# Designing a minibinder for the ribonuclease P protein

The binder covers a lysine- and arginine-rich surface of the alphaproteobacterial ribonuclease P protein component, where strands bearing hydrophobic side chains lie among helices and loops.

Target sequence: MCSTLGDKNQSISSLKNRADFLRLNKSGKKWIAKNLIIQADEGTGEGRLRYGITVTKKTYKSAVKRNRIKRRLRALANDILKNKAIKNKDYVLIGRPSTLDAPYQTLEKDLIWCLKRMECHA

The 92-residue binder meets this surface with helix 1, helix 4 and its C-terminal tail.

Starting binder: HEEEYEERAEEMEEGLREILDILGEAQQQGRLTREAQMKIFRILQSLPLLSEKFKRMAREILEKSEESSETLIQMWITLILEIQMEYFFEFQ

Computed backbone of the complex, before any changes:
């Protein structure tokens, strides 16, 4: 029995292992927006929304810039995926070079647009 | 030689970015033209570090003349992201 009870409504958690990222890359639906890319696939059947974030080292050589992209995408997942994406699915947000400096409101619009086009908007 | 590898890797990443832009535009329009696919293929064939396995996978997609634009777009994006995972990937 997993003791995941008592977290904040159990509405969102992170993808942790490489196998989940590889699976989403192979079988997930993908959508490219100007400032991010998203992958989506069916979840584990537990009703939870899970997400992962990737930023390649070649997006920026600077670890500071890559970490900024990761932080912005993490905030975006908590603000948008948690509240507006269909549950019981797995998502991966992929940083693009422009993710670093695009206005945050633009990132929100990009992600919402992707979710609608992928029929994953709740 | 190490600086030469970095320059080739940078050229490869720039090519992959150009392909993603082409695919993003195709998704916006809901259509992937034959011309766009030929451009993606040409860019991939020119990448300095790309293995022959990935070049063959690209040729297989290019030869799929009866698939819908939506399906072809997904196949191309999957290939590009798989290349990024093979050569450039960093998890969360």
């Amino acid at each position: 029995m997993c003791s995941t009870l008592g977290d904040k409504n159990q509405s969102i958690s992170s993808l942790k292992n490489r196998a989940d990222f590889l699976r989403l890359n192979k079988s997930g639906k993908k959508w490219i927006a100007k400032n991010l890319i998203i992958q989506a696939d069916e979840g584990t059947g537990e009703g939870r929304l899970r997400y992962g974030i990737t930023v390649t080292k070649k997006t920026y050589k600077s670890a500071v810039k890559r970490n900024r992209i990761k932080r912005r995408l993490r905030a975006l997942a908590n603000d948008i995926l948690k509240n507006k994406a269909i549950k019981n699915k797995d998502y991966v947000l992929i940083g693009r070079p422009s993710t670093l400096d695009a206005p945050y409101q633009t990132l929100e619009k990009d992600l919402i647009w992707c979710l609608k086009r992928m029929e994953c908007h709740a | 030689h190490e600086e030469e590898y970095e320059e080739r890797a940078e050229e490869m990443e720039e090519g992959l970015r150009e392909i993603l832009d082409i695919l993003g535009e195709a998704q916006q329009q809901g259509r992937l033209t034959r011309e766009a696919q030929m451009k993606i293929f040409r860019i991939l064939q020119s990448l300095p570090l790309l293995s022959e396995k990935f070049k063959r996978m690209a040729r297989e997609i290019l030869e799929k003349s009866e698939e819908s634009s939506e399906t072809l777009i997904q196949m191309w994006i999957t290939l590009i992201l798989e290349i990024q995972m093979e050569y450039f990937f960093e998890f969360q």

All structures and outcomes here are model predictions, untested by experiment. Each design makes one substitution in the baseline, the best binder so far, and only improvements are carried forward.

## The tail and the strand contacts

Q: What would you expect from E to A at binder position 90?

A: Expect roughly unchanged binding. In the tail, E90 rests against target K57 and forms a salt bridge with R66, whereas alanine only grazes the target. The bridge appears dispensable.

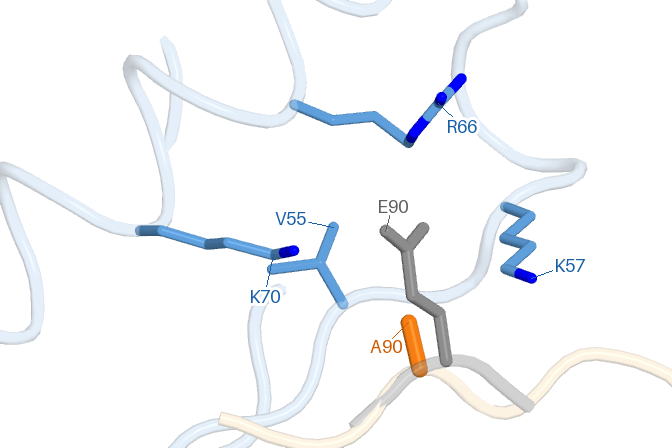
E (gray) to A (orange) at position 90, with target V55, K57, R66 and K70 in blue. In every panel, a dashed line is a polar contact in that particular model; the text goes by what most predictions agree on, which may be fewer bonds.

Q: Claim: Q to V at position 27 is predicted to make a better binder. Agree or disagree?

A: Disagree; predicted binding is far worse. Q27 in helix 1 hydrogen-bonds to the backbone of target K30 and I32 and lies against W31. Valine's side chain cannot make those bonds, a plausible cause, though this design cannot be placed reliably on the target.

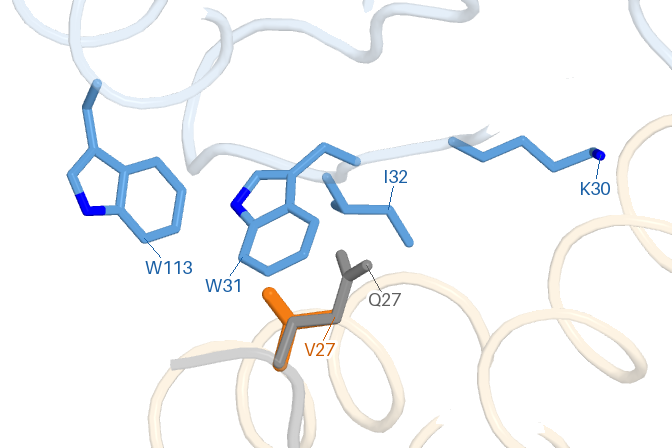
Q to V at position 27, with target K30, W31, I32 and W113.

Q: Would one anticipate a drop in predicted binding from Q to K at position 74?

A: Yes, weaker binding is predicted. Q74 in helix 4 touches target K29 and hydrogen-bonds to the K30 backbone. Lysine keeps no stable contact, perhaps repelled by those lysines. Binder R17 also loses contact with target P97.

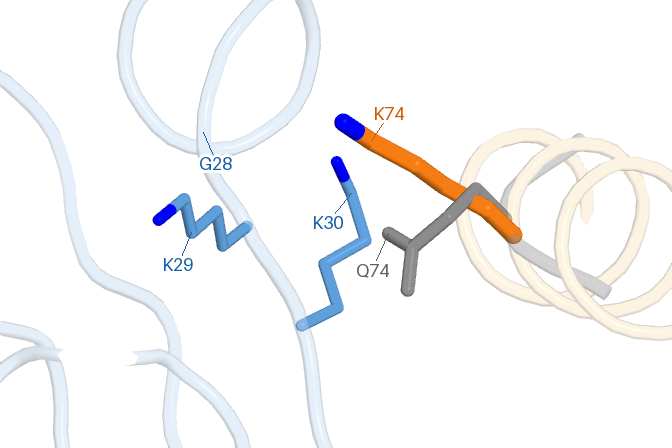
Q to K at position 74, with target G28, K29 and K30.

## Around the target's aromatic residues

Q: With Q to R at position 28, is predicted binding tightened or loosened?

A: Tightened, by prediction, and this becomes the baseline. Both side chains reach from helix 1 to target W113, whose ring may favor arginine's flat, charged end. Elsewhere, binder E10 gains a salt bridge to target K61, binder E13 a hydrogen bond to target T56, and binder M85 contact with target F21, so the benefit may be indirect.

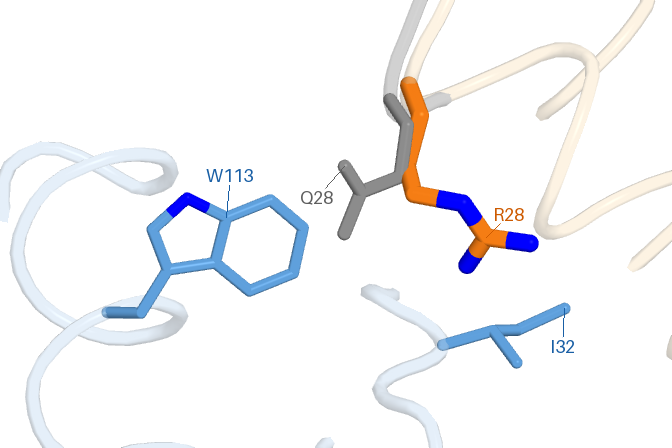
Q to R at position 28, with target I32 and W113.

Q: Does F to Y at position 91 improve, impair or maintain modelled binding?

A: It is predicted to impair it. Both rings lie against target R18 and F21, but tyrosine loses T54, and binder E13 loses its bond to target T56. The added hydroxyl may fit this site poorly.

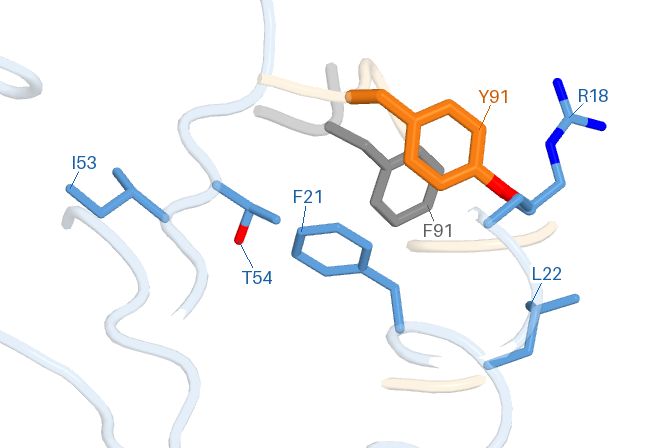
F to Y at position 91, with target R18, F21 and T54.

## Along the target's T54 to K61 stretch

Q: What would you expect from E to A at position 13?

A: Expect stronger binding, probably; A13 joins R28 in the baseline. This helix 1 position gives up hydrogen bonds to target T56 and T59 but still touches K58, while binder E10 moves its salt bridge from target K61 to K58. Alanine favors helices and costs less to bury than glutamate, which may outweigh the lost bonds.

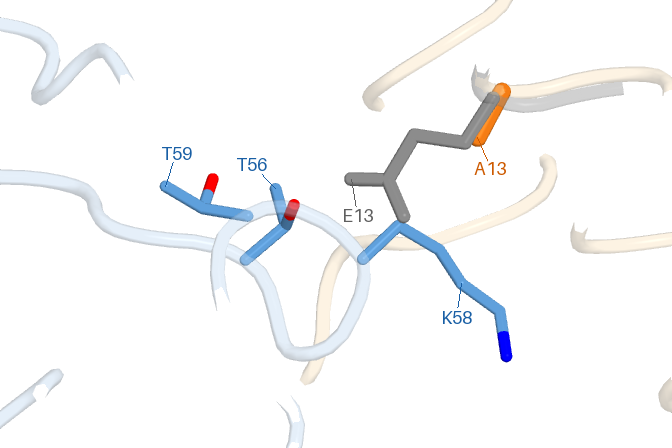
E to A at position 13, with target T56, K58 and T59.

Q: Claim: F to M at position 89 beats the baseline. Agree or disagree?

A: Disagree; predicted binding is about equal. Either tail residue sits against target T54, suggesting that a flexible hydrophobic chain can stand in for the ring.

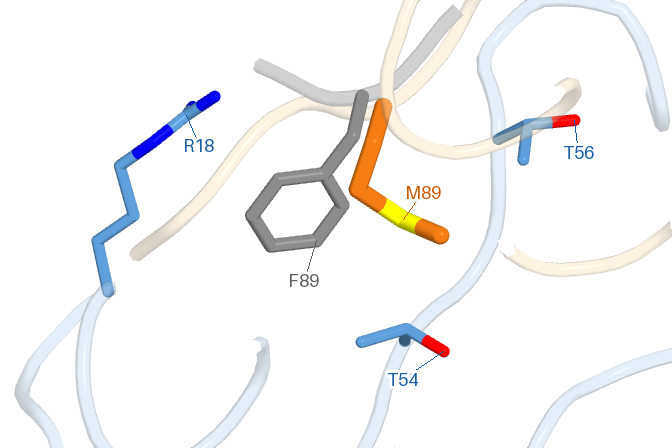
F to M at position 89, with target R18, T54 and T56.

Q: Is weaker binding to be expected from E to W at position 6?

A: Yes, the predicted result is weaker binding. E6, early in helix 1, forms a salt bridge with target K58; tryptophan instead leans on K57 and K61. Binder E10 also loses its bridge to K58, so charge pairing seems to suit this loop better than bulk.

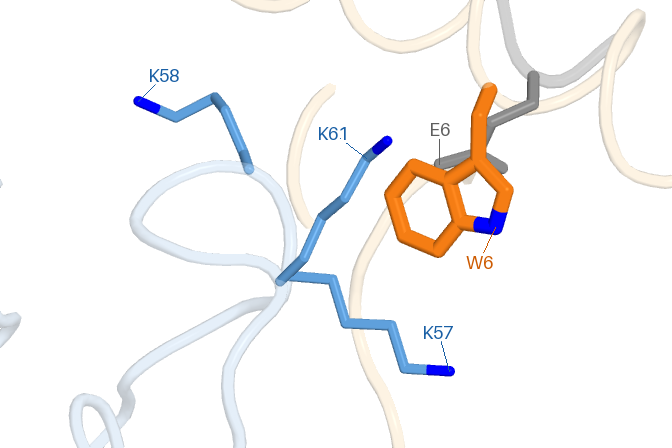
E to W at position 6, with target K57, K58 and K61.

## Helix 4 and the preceding loop

Q: With T to D at position 78, is predicted binding tightened or loosened?

A: Loosened, in the model. T78 touches target K26 and K30 and hydrogen-bonds to K30. Aspartate trades this for a salt bridge with K30, while binder E6 and E10 lose theirs with target K58. The new pairing apparently cannot cover the losses.

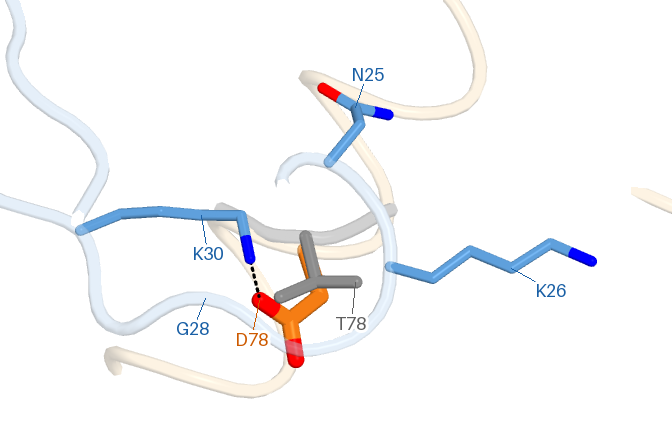
T to D at position 78, with target N25, K26 and K30.

Q: Estimate whether E to D at position 66 improves, impairs or maintains binding.

A: It is expected to maintain it. Neither acid makes lasting contact with the target from this loop, so side-chain length probably matters little.

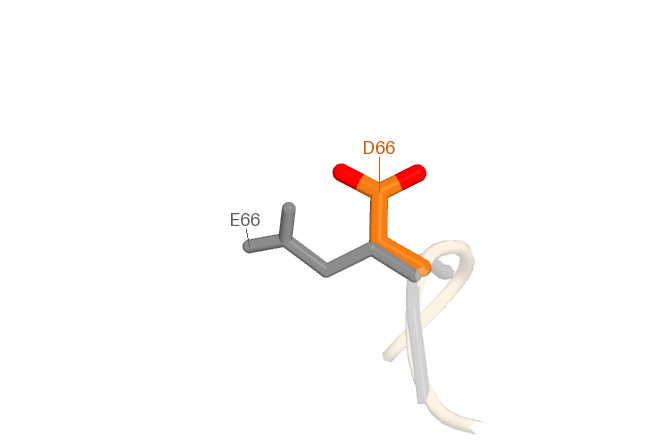
E to D at position 66, with no target residue near enough to show.

## The middle of helix 1

Q: What would you expect from R to I at position 17?

A: Expect little change in binding. In this baseline, R17 only brushes target R96 and P97, and isoleucine is similarly peripheral. Helix 4 gains some contacts and loses others, perhaps evening out.

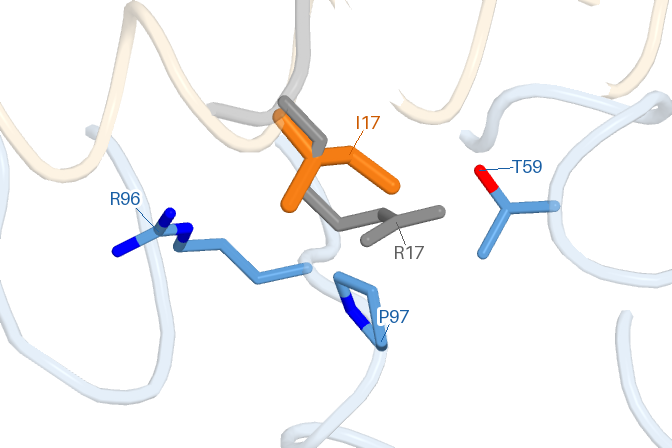
R to I at position 17, with target T59, R96 and P97.

Q: Claim: A to Q at position 9 is predicted to make a better binder. Agree or disagree?

A: Disagree; the two are predicted to bind about equally. Glutamine settles against target K58, which alanine scarcely reaches, but the added contact brings no clear benefit.

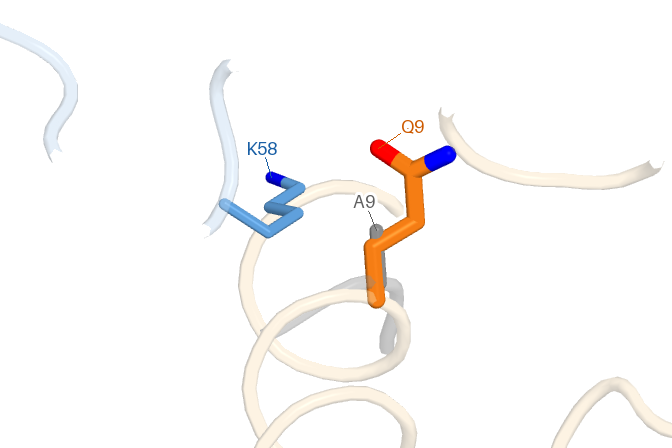
A to Q at position 9, with target K58.

Q: Would one anticipate a drop in predicted binding from L to H at position 20?

A: Yes, weaker binding is predicted. L20 nestles against I32 and I37 on the target's strands. Histidine keeps only I37, and its polar ring probably matches this hydrophobic patch less well.

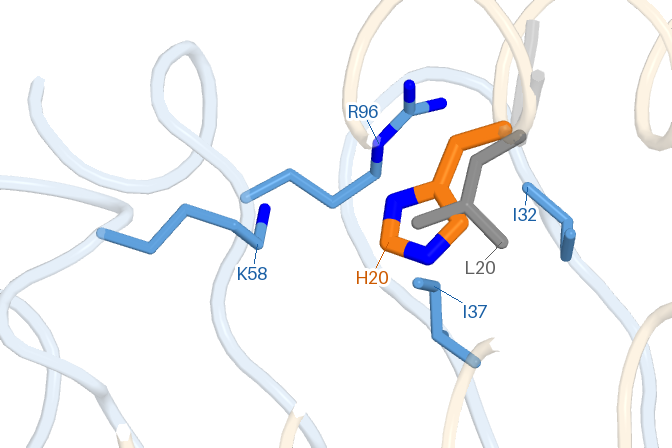
L to H at position 20, with target I32, I37, K58 and R96.

Q: With L to G at position 20, is modelled binding tightened or loosened?

A: Greatly loosened, by prediction. Glycine only skims target I32 and R96. Lacking a side chain, it likely leaves the isoleucines uncovered and may also destabilize helix 1.

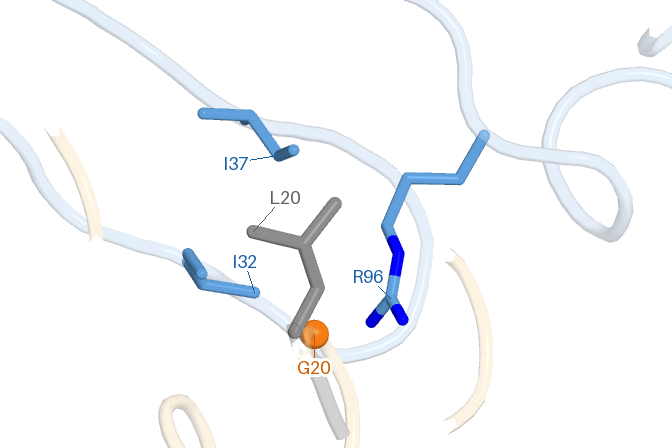
L to G at position 20, with target I32, I37 and R96.

## Polar side chains around the interface

Q: Estimate whether E to D at position 90 improves, impairs or maintains binding.

A: It is predicted to maintain it. Both acids touch target K57 and form a salt bridge with it. Together with the alanine design, this suggests a tolerant position.

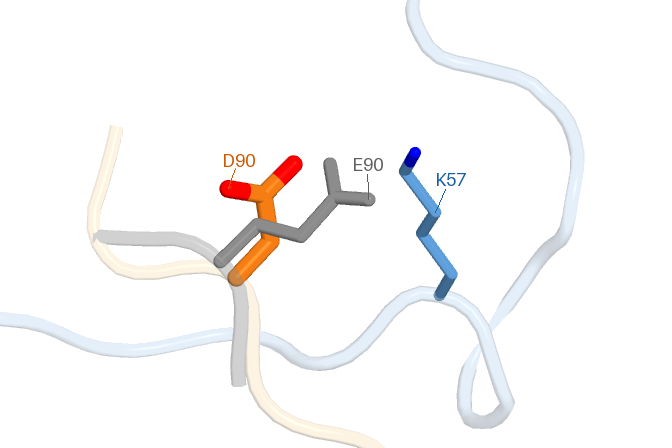
E to D at position 90, with target K57.

Q: What would you expect from Q to E at position 74?

A: Weaker binding is expected. A salt bridge with target K30 replaces the hydrogen bond to its backbone. Since both lysine and glutamate fare worse here, losing the amide's bond is a likelier explanation than the sign of the charge.

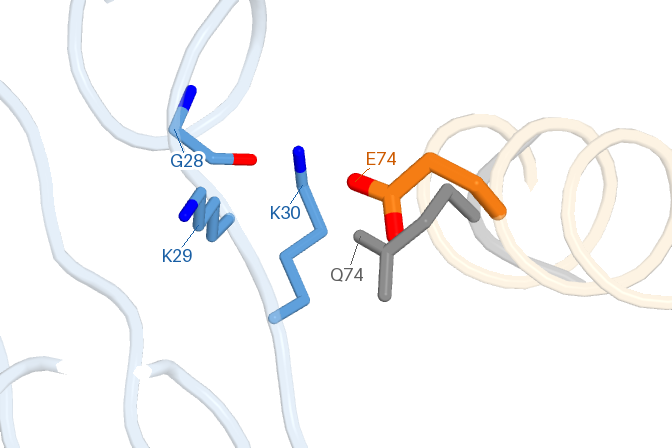
Q to E at position 74, with target G28, K29 and K30.

Q: Claim: R to Q at position 28 beats the baseline. Agree or disagree?

A: Disagree; predicted binding is about equal, so R28 stays. Both residues rest on target W113. Arginine's earlier advantage is not evident with binder A13 present, and the contacts do not explain why.

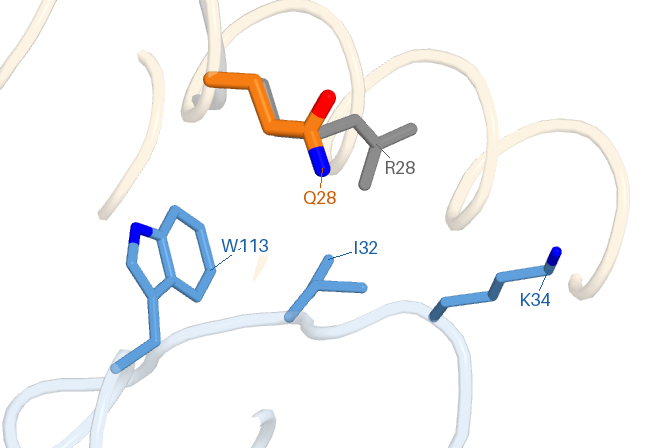
R to Q at position 28, with target I32, K34 and W113.

## The whole interface

The best design carries Q to R at position 28 and E to A at position 13. It is predicted to bind far better than the start, with a confidently modelled interface.

Final binder: HEEEYEERAEEMAEGLREILDILGEAQRQGRLTREAQMKIFRILQSLPLLSEKFKRMAREILEKSEESSETLIQMWITLILEIQMEYFFEFQ

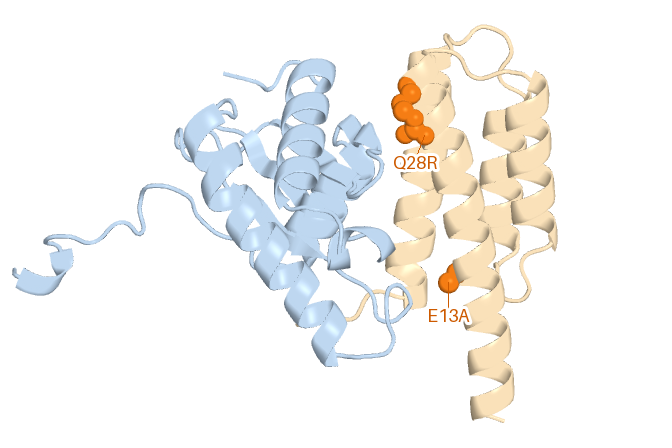
The final complex, with the target pale blue, the binder pale orange and the substituted side chains as orange spheres.

The predictions favor a binder anchored on the target's strands: leucine at position 20 over target I32 and I37, and glutamines at 27 and 74 bonding to the target backbone. They prefer threonine to aspartate at 78 and phenylalanine to tyrosine at 91. Binder I77, L81, M85 and F88 add hydrophobic packing, and D21 pairs with target R96, though none of these was varied.

Near target K58, the favored arrangement is a small alanine at binder position 13 with acids at 6 and 10. Arginine or glutamine serves at 28, and positions 9, 17, 66, 89 and 90 tolerate the substitutions tried. The predictions argue against removing the hydrophobic side chain at 20, replacing the acid at 6 with bulk, or giving up the neutral hydrogen-bonding groups at 27, 74 and 78, even where this positively charged target offers a salt bridge in exchange.